The target is the chaperone NapD from Pseudovibrio.

Target sequence: MRNATAVEREEPAGVWHISSVLIQAIPEKREQVCAAIEQMPSAEIADVPDTEKIIVTLETTSERDIANALTEIQKMDHVITASLIFHQTDTTDLNSIVISDQGDIQPEGTCS

Starting antibody Fv, numbered sequentially along each chain: VH: QVQLQESGAGLVKPSETLSLTCGVAGGLKSGYFYSWIRQPPGKGLEWIGEIRASGIATYNPSLKSRVTISVDTSKSQFSLKLSSVTAADTAVYYCARDSWEAPSVNPFAYWGQGTLVTVSS VL: DIQMTQSPSILSASVGDRVTITCRASQSISFMLAWYQQKPGKAPTLVIYDASNLQSGVPSRFSGTESGTEFTLTISSLQPDDFATYYCQQYVNTPLTFGQGTKLEIK

Here is the predicted structure of the unmutated complex.
């Protein structure tokens, strides 16, 4: 039973998760890994810094989707490792944004 | 359904190579990671590395120069070799598999019973 | 490498007590944290996955929570079978890393 004094909560629509994944791939097969990543709807190749590395951004609406996408990449053919190197949550609840005397405006729901 | 069992010599001399095999009842399947994890007596757990049925392996950087993990799908086995051992490598060695296929996030639900390997002169 | 720091190292408690074990990650691991139970001479067994989900067959007195990079395992009413060593483990990035363990002992 929910607490009777609690404000009715809306479904948390508009929760965005932005993540960066560093992929190490077999160098001779890197283009095949890139092609596989391009088939993933939530993924975008951000950079290809050298012959064996790929940086991918993920934009998803849940943490579960990040974990599923990361696991999918980790288990791709010719992927050696895939590491989550950045994760930020962005919410649509602008009332949680705190405006400081420093002039910066940040959403309250950002993760570290 | 999956069952794992470690086998290999329990006593290894310093400077030699520790060699273990994990039998995987139910077979090695793509979509899973197969890991070696060790535990020195009275101490915590250390992940050594993992391998996929395709043969792609990833190792703990602390051990990378001395470790090789390999797979033999026809025998439903994967193996650990750790070279140049010292007394610090004395531990119970476990093989393990992650819990389920992608896309699910994967802790270790399936462990072998463990085998003690002692490094002694 | 992601360091997992567990506290306390040793916890003494009596049957019926509520106990809490804490694990802190050195960086964000989202919900990708597991808790394992290990009894002497046995392999670890999975208790909690994804920070808060009970593994099949685990008693409901076990629960897990997260806040930022801090994760907690709680046993609401300690039973004799619960005296063991507990480890947390992150599975977001390799190398996969474990906390140092918490030995839960009879007081």
């Amino acid at each position: 039973m929910r607490n009777a004094t609690a404000v009715e909560r809306e479904e948390p629509a508009g929760v965005w998760h932005i993540s960066s994944v560093l992929i190490q791939a077999i160098p001779e097969k890197r283009e095949q890994v890139c092609a596989a990543i391009e088939q993933m709807p939530s993924a975008e190749i951000a950079d290809v810094p050298d012959t064996e590395k790929i940086i991918v951004t993920l934009e998803t609406t849940s943490e579960r989707d990040i974990a599923n996408a990361l696991t999918e990449i980790q288990k791709m053919d010719h992927v050696i490792t895939a590491s989550l190197i950045f994760h930020q949550t962005d919410t649509t609840d602008l009332n949680s944004i705190v405006i400081s005397d420093q002039g910066d405006i940040q959403p309250e729901g950002t993760c570290s | 359904q999956v069952q794992l069992q470690e086998s290999g010599a329990g006593l290894v001399k310093p400077s030699e190579t520790l060699s273990l095999t994990c039998g995987v009842a139910g077979g090695l399947k793509s979509g899973y990671f197969y890991s070696w994890i060790r535990q020195p007596p009275g101490k915590g757990l250390e992940w050594i590395g993992e391998i996929r049925a395709s043969g792609i392996a990833t190792y703990n950087p602390s051990l990378k120069s001395r470790v090789t993990i390999s797979v033999d799908t026809s025998k439903s086995q994967f193996s650990l070799k750790l070279s140049s051992v010292t007394a610090a490598d004395t531990a119970v060695y476990y093989c393990a598999r992650d819990s389920w296929e992608a896309p699910s996030v994967n802790p270790f639900a399936y462990w072998g019973q463990g085998t003690l390997v002692t490094v002694s002169s | 490498d992601i360091q997992m720091t567990q506290s306390p190292s040793i916890l003494s408690a009596s049957v019926g007590d509520r106990v809490t074990i804490t694990c802190r990650a050195s960086q964000s691991i989202s919900f990708m944290l597991a808790w394992y139970q290990q009894k002497p001479g046995k392999a670890p067994t999975l208790v909690i996955y994804d920070a808060s989900n009970l593994q099949s067959g685990v008693p409901s007195r076990f629960s897990g929570t997260e806040s930022g990079t801090e994760f907690t395992l709680t046993i609401s009413s300690l039973q004799p079978d619960d005296f063991a060593t507990y480890y947390c483990q992150q599975y977001v990035n390799t190398p996969l890393t474990f906390g140092q363990g918490t030995k839960l002992e009879i007081k």

All structures and binding outcomes here are computational predictions, and none has been measured.

## Trial 1

What happens when VH isoleucine 56, in CDR-H2, changes to histidine?

Prediction: The variant ranks lower than the starting design, which remains the template, the best design so far. VH Ile56 packs against NapD His78 and Ile80, and a polar ring may suit that patch less well. The histidine cannot be placed with confidence.

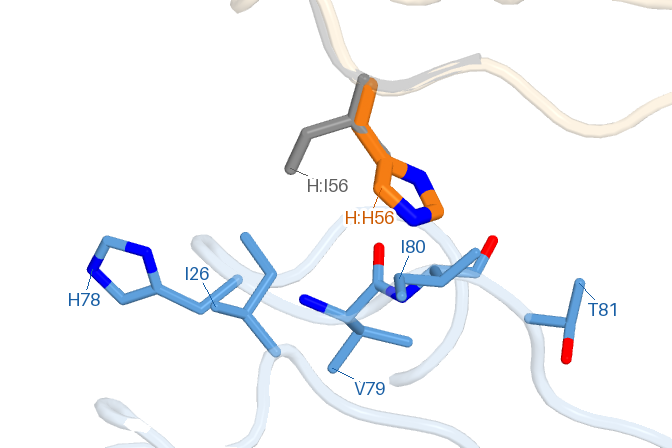
VH isoleucine 56 (old side chain, gray) to histidine (new, orange), overlaid on the template's pose, with NapD His78 and Ile80 among the target residues (blue). Each close-up shows one of several predicted models, with close polar atoms joined by dashes; some don't hold up in repeat predictions, and the text doesn't count them.

## Trial 2

How does changing VH aspartate 98 to tryptophan, in CDR-H3, affect the complex?

Prediction: The substitution is predicted to destabilize it. VH Asp98 forms a salt bridge with NapD Lys75, which a bulky, neutral ring cannot supply. Losing that charge pair is a likely cause, though the variant's geometry is uncertain.

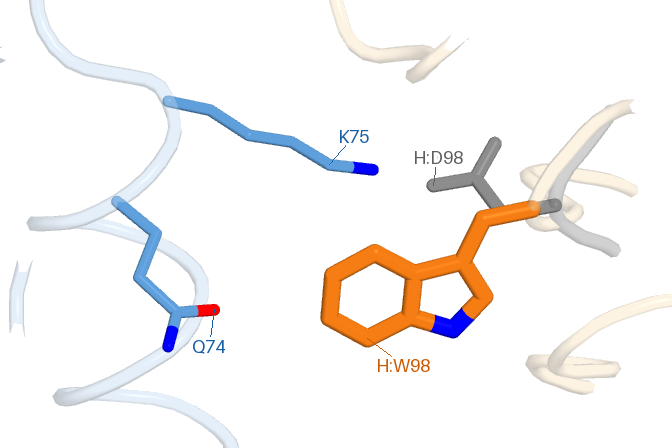
VH aspartate 98 to tryptophan, overlaid on the template's pose beside NapD Gln74 and Lys75.

## Trial 3

In CDR-H1, what follows from changing VH tyrosine 32 to asparagine?

Prediction: The ranking is about the same, and the template is kept. VH Tyr32 only grazes NapD Lys75, and asparagine makes no consistent target contact, so the ring appears to contribute little.

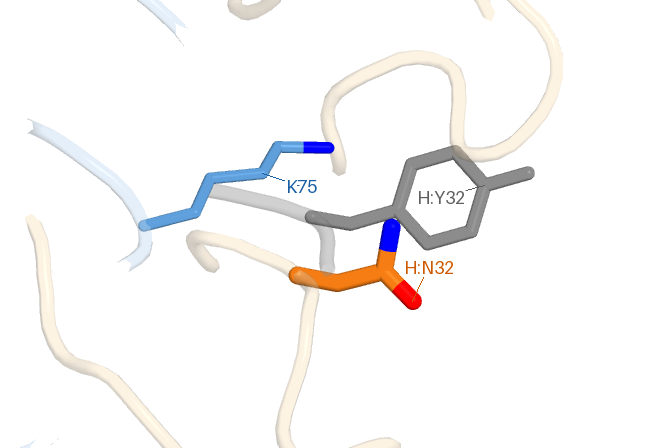
VH tyrosine 32 to asparagine, with NapD Lys75.

## Trial 4

Where does the design rank after changing VH proline 103 to leucine in CDR-H3?

Prediction: It ranks lower than the template. VH Pro103 rests against Asn68 in a NapD helix. Leucine has no dependable modelled position, but its longer, more flexible side chain may fit poorly, or the loop may miss proline's rigidity.

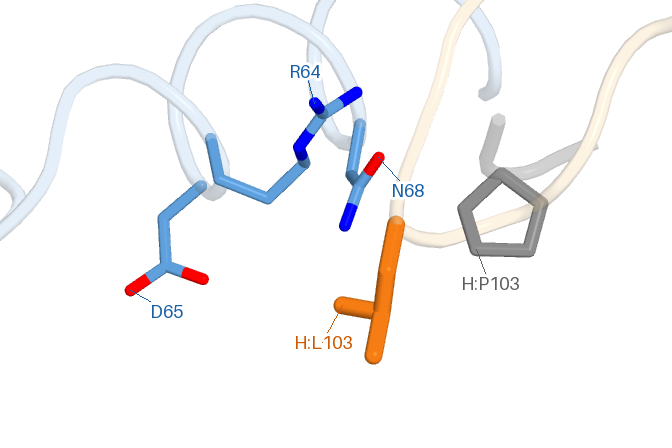
VH proline 103 to leucine, overlaid on the template's pose near NapD Arg64, Asp65 and Asn68.

## Trial 5

One position along, what does changing VH serine 104 to threonine do?

Prediction: Computed binding is essentially unchanged, so serine stays. VH Ser104 brushes NapD Asn68 and Thr71, and threonine adds only a glancing contact with NapD Arg64. It keeps the hydroxyl, and its extra methyl group seems to be tolerated.

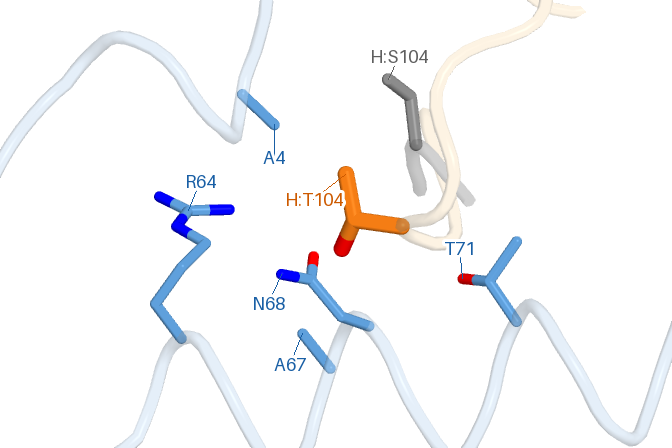
VH serine 104 to threonine, with NapD Arg64, Asn68 and Thr71.

## Trial 6

What is the effect of changing VL asparagine 93 to serine in CDR-L3?

Prediction: The variant is predicted to bind worse. VL Asn93 lies against Ser83 and Leu84 of a NapD strand and hydrogen-bonds to that leucine's backbone. Serine may be too short to do both jobs, although its contacts remain unresolved.

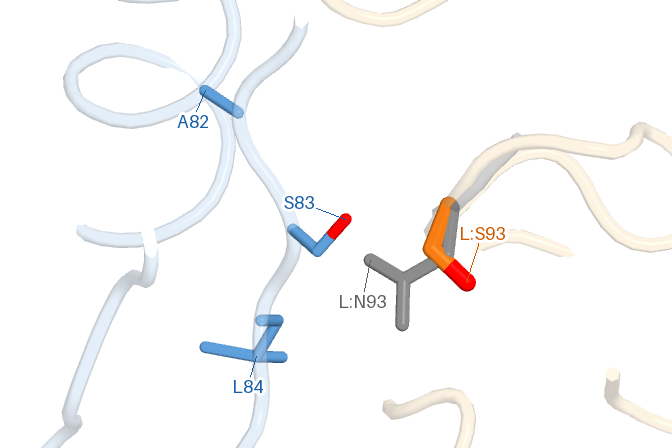
VL asparagine 93 to serine, overlaid on the template's pose beside NapD Ala82, Ser83 and Leu84.

## Trial 7

Back in CDR-H2, how does VH isoleucine 56 to tyrosine fare?

Prediction: This is a predicted loss, with no reliable placement for the variant. Both histidine and tyrosine fall short of isoleucine, suggesting that the surface at NapD His78 and Ile80 prefers a branched aliphatic side chain to a flat ring bearing polar atoms.

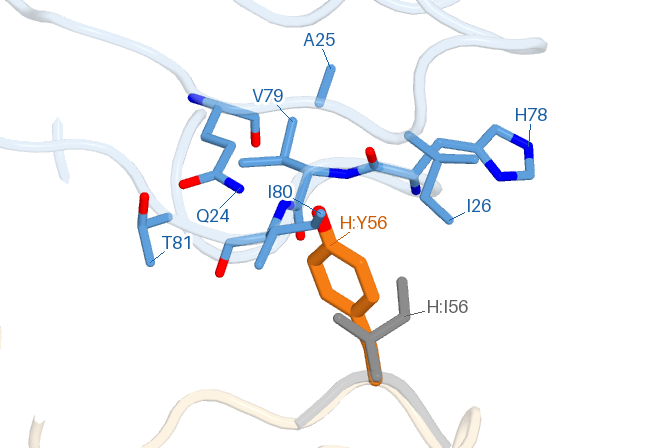
VH isoleucine 56 to tyrosine, overlaid on the template's pose near NapD Ile26, His78 and Ile80.

## Trial 8

What comes of changing VH phenylalanine 33 to valine in CDR-H1?

Prediction: The design ranks lower. VH Phe33 packs against NapD Gln74 and Lys75, whose long side chains offer nonpolar surface below their polar tips. Valine probably covers less of it, though the model is too uncertain to show this.

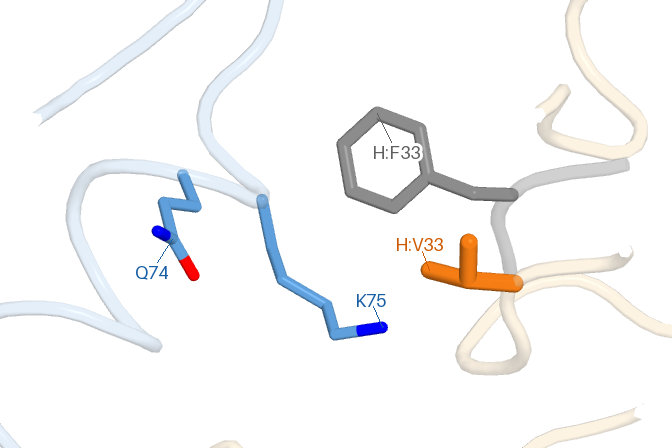
VH phenylalanine 33 to valine, with NapD Gln74 and Lys75.

## Trial 9

How does the complex respond to changing VL serine 30 to glycine in CDR-L1?

Prediction: Glycine is predicted to destabilize it. VL Ser30 only skims NapD Glu63 and His87, and the variant's binding mode is unclear, so contacts do not explain the result. Added loop flexibility is one possibility.

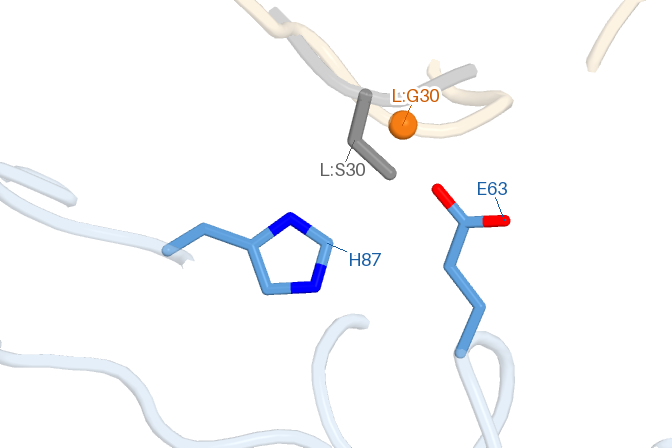
VL serine 30 to glycine, with NapD Glu63 and His87.

## Trial 10

What does changing VH arginine 52 to methionine, in CDR-H2, mean for binding?

Prediction: The design is predicted to bind worse. VH Arg52 hydrogen-bonds to the backbone of NapD Gln74, Lys75, Met76 and Val79, where a helix gives way to a loop. Methionine's side chain cannot donate such bonds, which probably explains the loss, although its placement is uncertain.

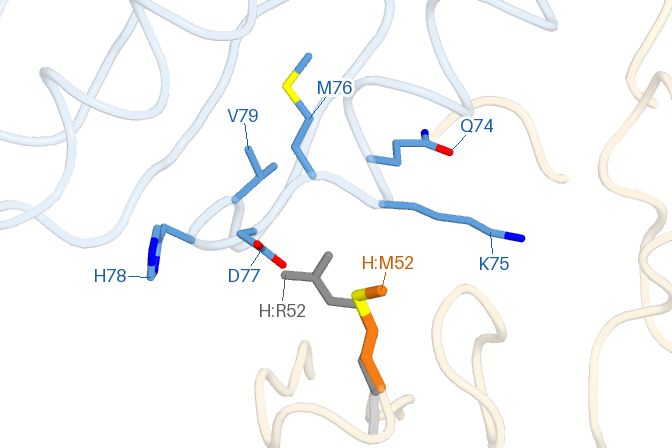
VH arginine 52 to methionine, overlaid on the template's pose beside NapD Gln74 through Val79.

## Trial 11

Returning to CDR-H1, where does VH phenylalanine 33 to serine rank?

Prediction: It ranks lower than the template and yields no trustworthy arrangement of the complex. Polar serine and nonpolar valine both lose, so what they lack is probably the broad ring that covers NapD Gln74 and Lys75.

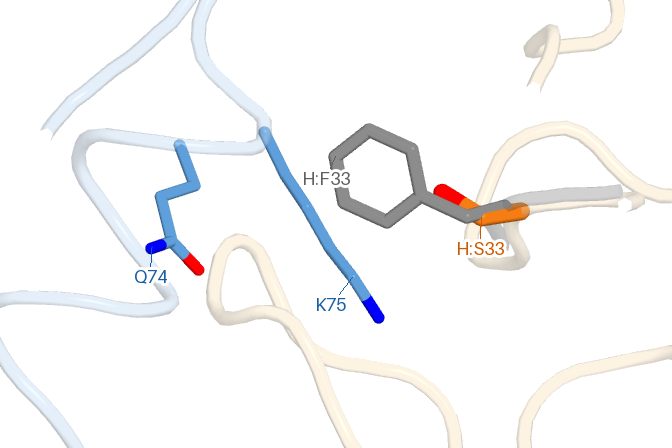
VH phenylalanine 33 to serine, overlaid on the template's pose with NapD Gln74 and Lys75.

## Trial 12

What results from changing VH threonine 58 to asparagine in CDR-H2?

Prediction: The result is a predicted gain, and this variant becomes the template. VH Thr58 hydrogen-bonds to the backbone of NapD Ile80 and packs against the adjacent Thr81. Asparagine keeps only the packing, so local contacts do not explain the gain.

Elsewhere, VH Arg52 now packs against NapD Lys75, while NapD Arg2 gains a hydrogen bond with VH Ser104 and a salt bridge with VL Asp50. The benefit may come from this wider adjustment.

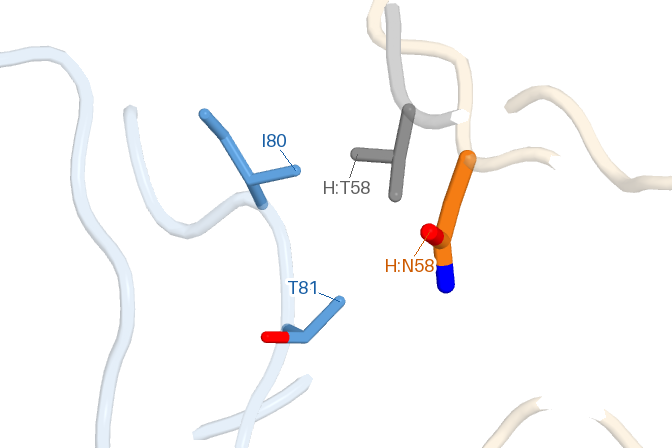
VH threonine 58 to asparagine, with NapD Ile80 and Thr81.

## Trial 13

With VH Asn58 in place, how does VH serine 104 to asparagine fare in CDR-H3?

Prediction: It brings a large predicted loss, and serine is retained. In this template VH Ser104 hydrogen-bonds to NapD Arg2, while asparagine's contacts cannot be assigned. Since threonine is tolerated, the site may favor a small hydroxyl side chain over a longer amide, though that comparison spans different templates.

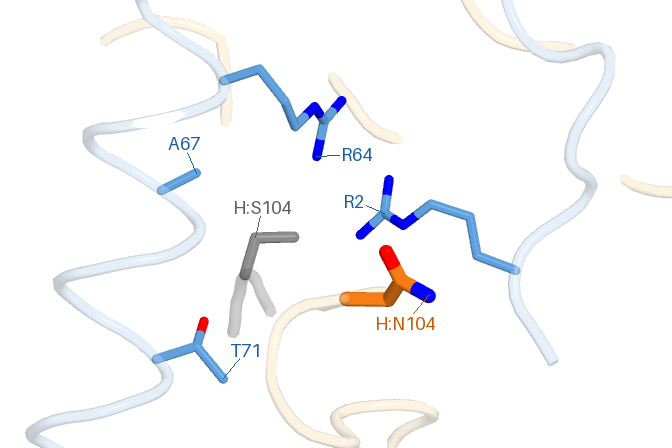
VH serine 104 to asparagine, overlaid on the template's pose with NapD Arg2, Arg64, Ala67 and Thr71.

## Trial 14

What happens on changing the neighboring VH valine 105 to proline?

Prediction: Proline is predicted to stabilize the complex and joins VH Asn58 in the template. Before the substitution, VH Val105 makes a backbone hydrogen bond to NapD Thr71. Proline instead nestles against NapD Ala67 and Thr71, a helical turn apart. Its compact ring plausibly suits these small side chains and may also steady CDR-H3.

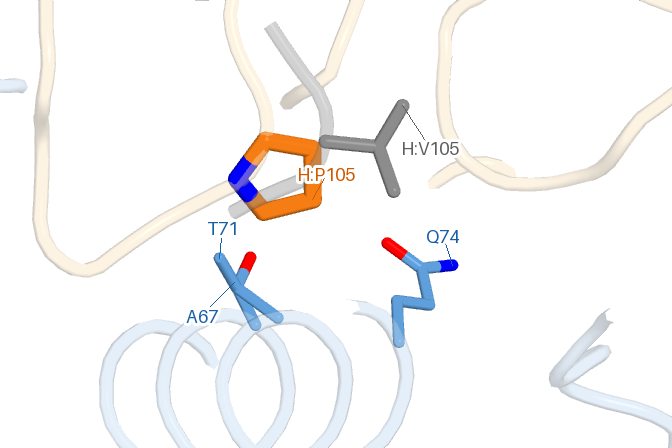
VH valine 105 to proline, with NapD Ala67, Thr71 and Gln74.

## Trial 15

In CDR-L1, what is the effect of changing VL serine 30 to leucine?

Prediction: The variant is predicted to bind better and becomes the template. In the preceding template, VL Ser30 hydrogen-bonds to NapD Glu63. Leucine trades that bond for packing against NapD Glu63, Ile66, Ala67, Leu84 and His87, and elsewhere VH Trp100 gains packing against NapD Lys75. Leucine appears to fill a partly hydrophobic patch between helix and strand that neither serine nor glycine can cover.

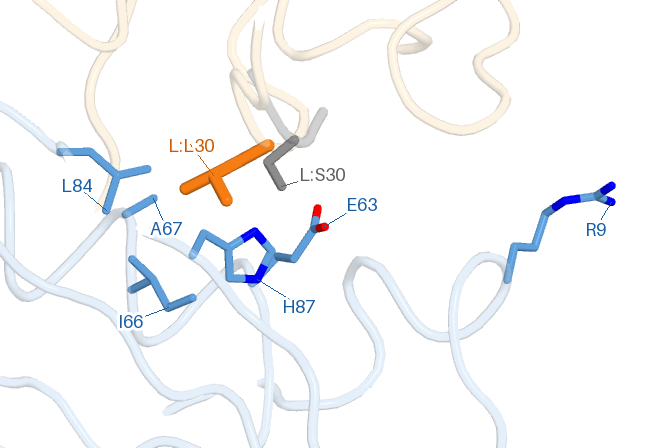
VL serine 30 to leucine, with NapD Glu63, Ile66, Ala67, Leu84 and His87.

## What the predictions favor

The best design overall ranks far higher than the start. It carries VH threonine 58 to asparagine, VH valine 105 to proline and VL serine 30 to leucine.

Final sequence: VH: QVQLQESGAGLVKPSETLSLTCGVAGGLKSGYFYSWIRQPPGKGLEWIGEIRASGIANYNPSLKSRVTISVDTSKSQFSLKLSSVTAADTAVYYCARDSWEAPSPNPFAYWGQGTLVTVSS VL: DIQMTQSPSILSASVGDRVTITCRASQSILFMLAWYQQKPGKAPTLVIYDASNLQSGVPSRFSGTESGTEFTLTISSLQPDDFATYYCQQYVNTPLTFGQGTKLEIK

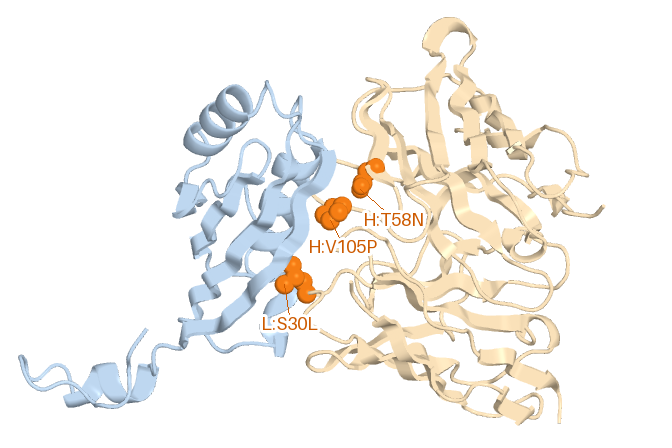
The whole final complex, with NapD pale blue, the Fv pale orange and side chains that differ from the start as orange spheres.

Around NapD Gln74 and Lys75, the predictions favor three complementary groups: an aromatic ring at VH 33 for packing, arginine at VH 52 for bonds to the target backbone, and aspartate at VH 98, although its starting salt bridge is absent from the final model.

Along the rest of the helix, they favor prolines at VH 103 and 105, a small hydroxyl side chain at VH 104 and hydrophobic leucine at VL 30. In the final model, VH Ser104 hydrogen-bonds to NapD Arg64, which also meets the untested VL Phe31 and Asp50. Along the NapD strand, the preferred residues are aliphatic isoleucine at VH 56 and asparagines at VH 58 and VL 93.

The predictions argue against shrinking VH Phe33 or VL Asn93, replacing VH Arg52 or Asp98 with nonpolar residues, and putting polar aromatic rings at VH 56. They also disfavor leucine at VH 103, glycine at VL 30 and, most strongly, asparagine at VH 104.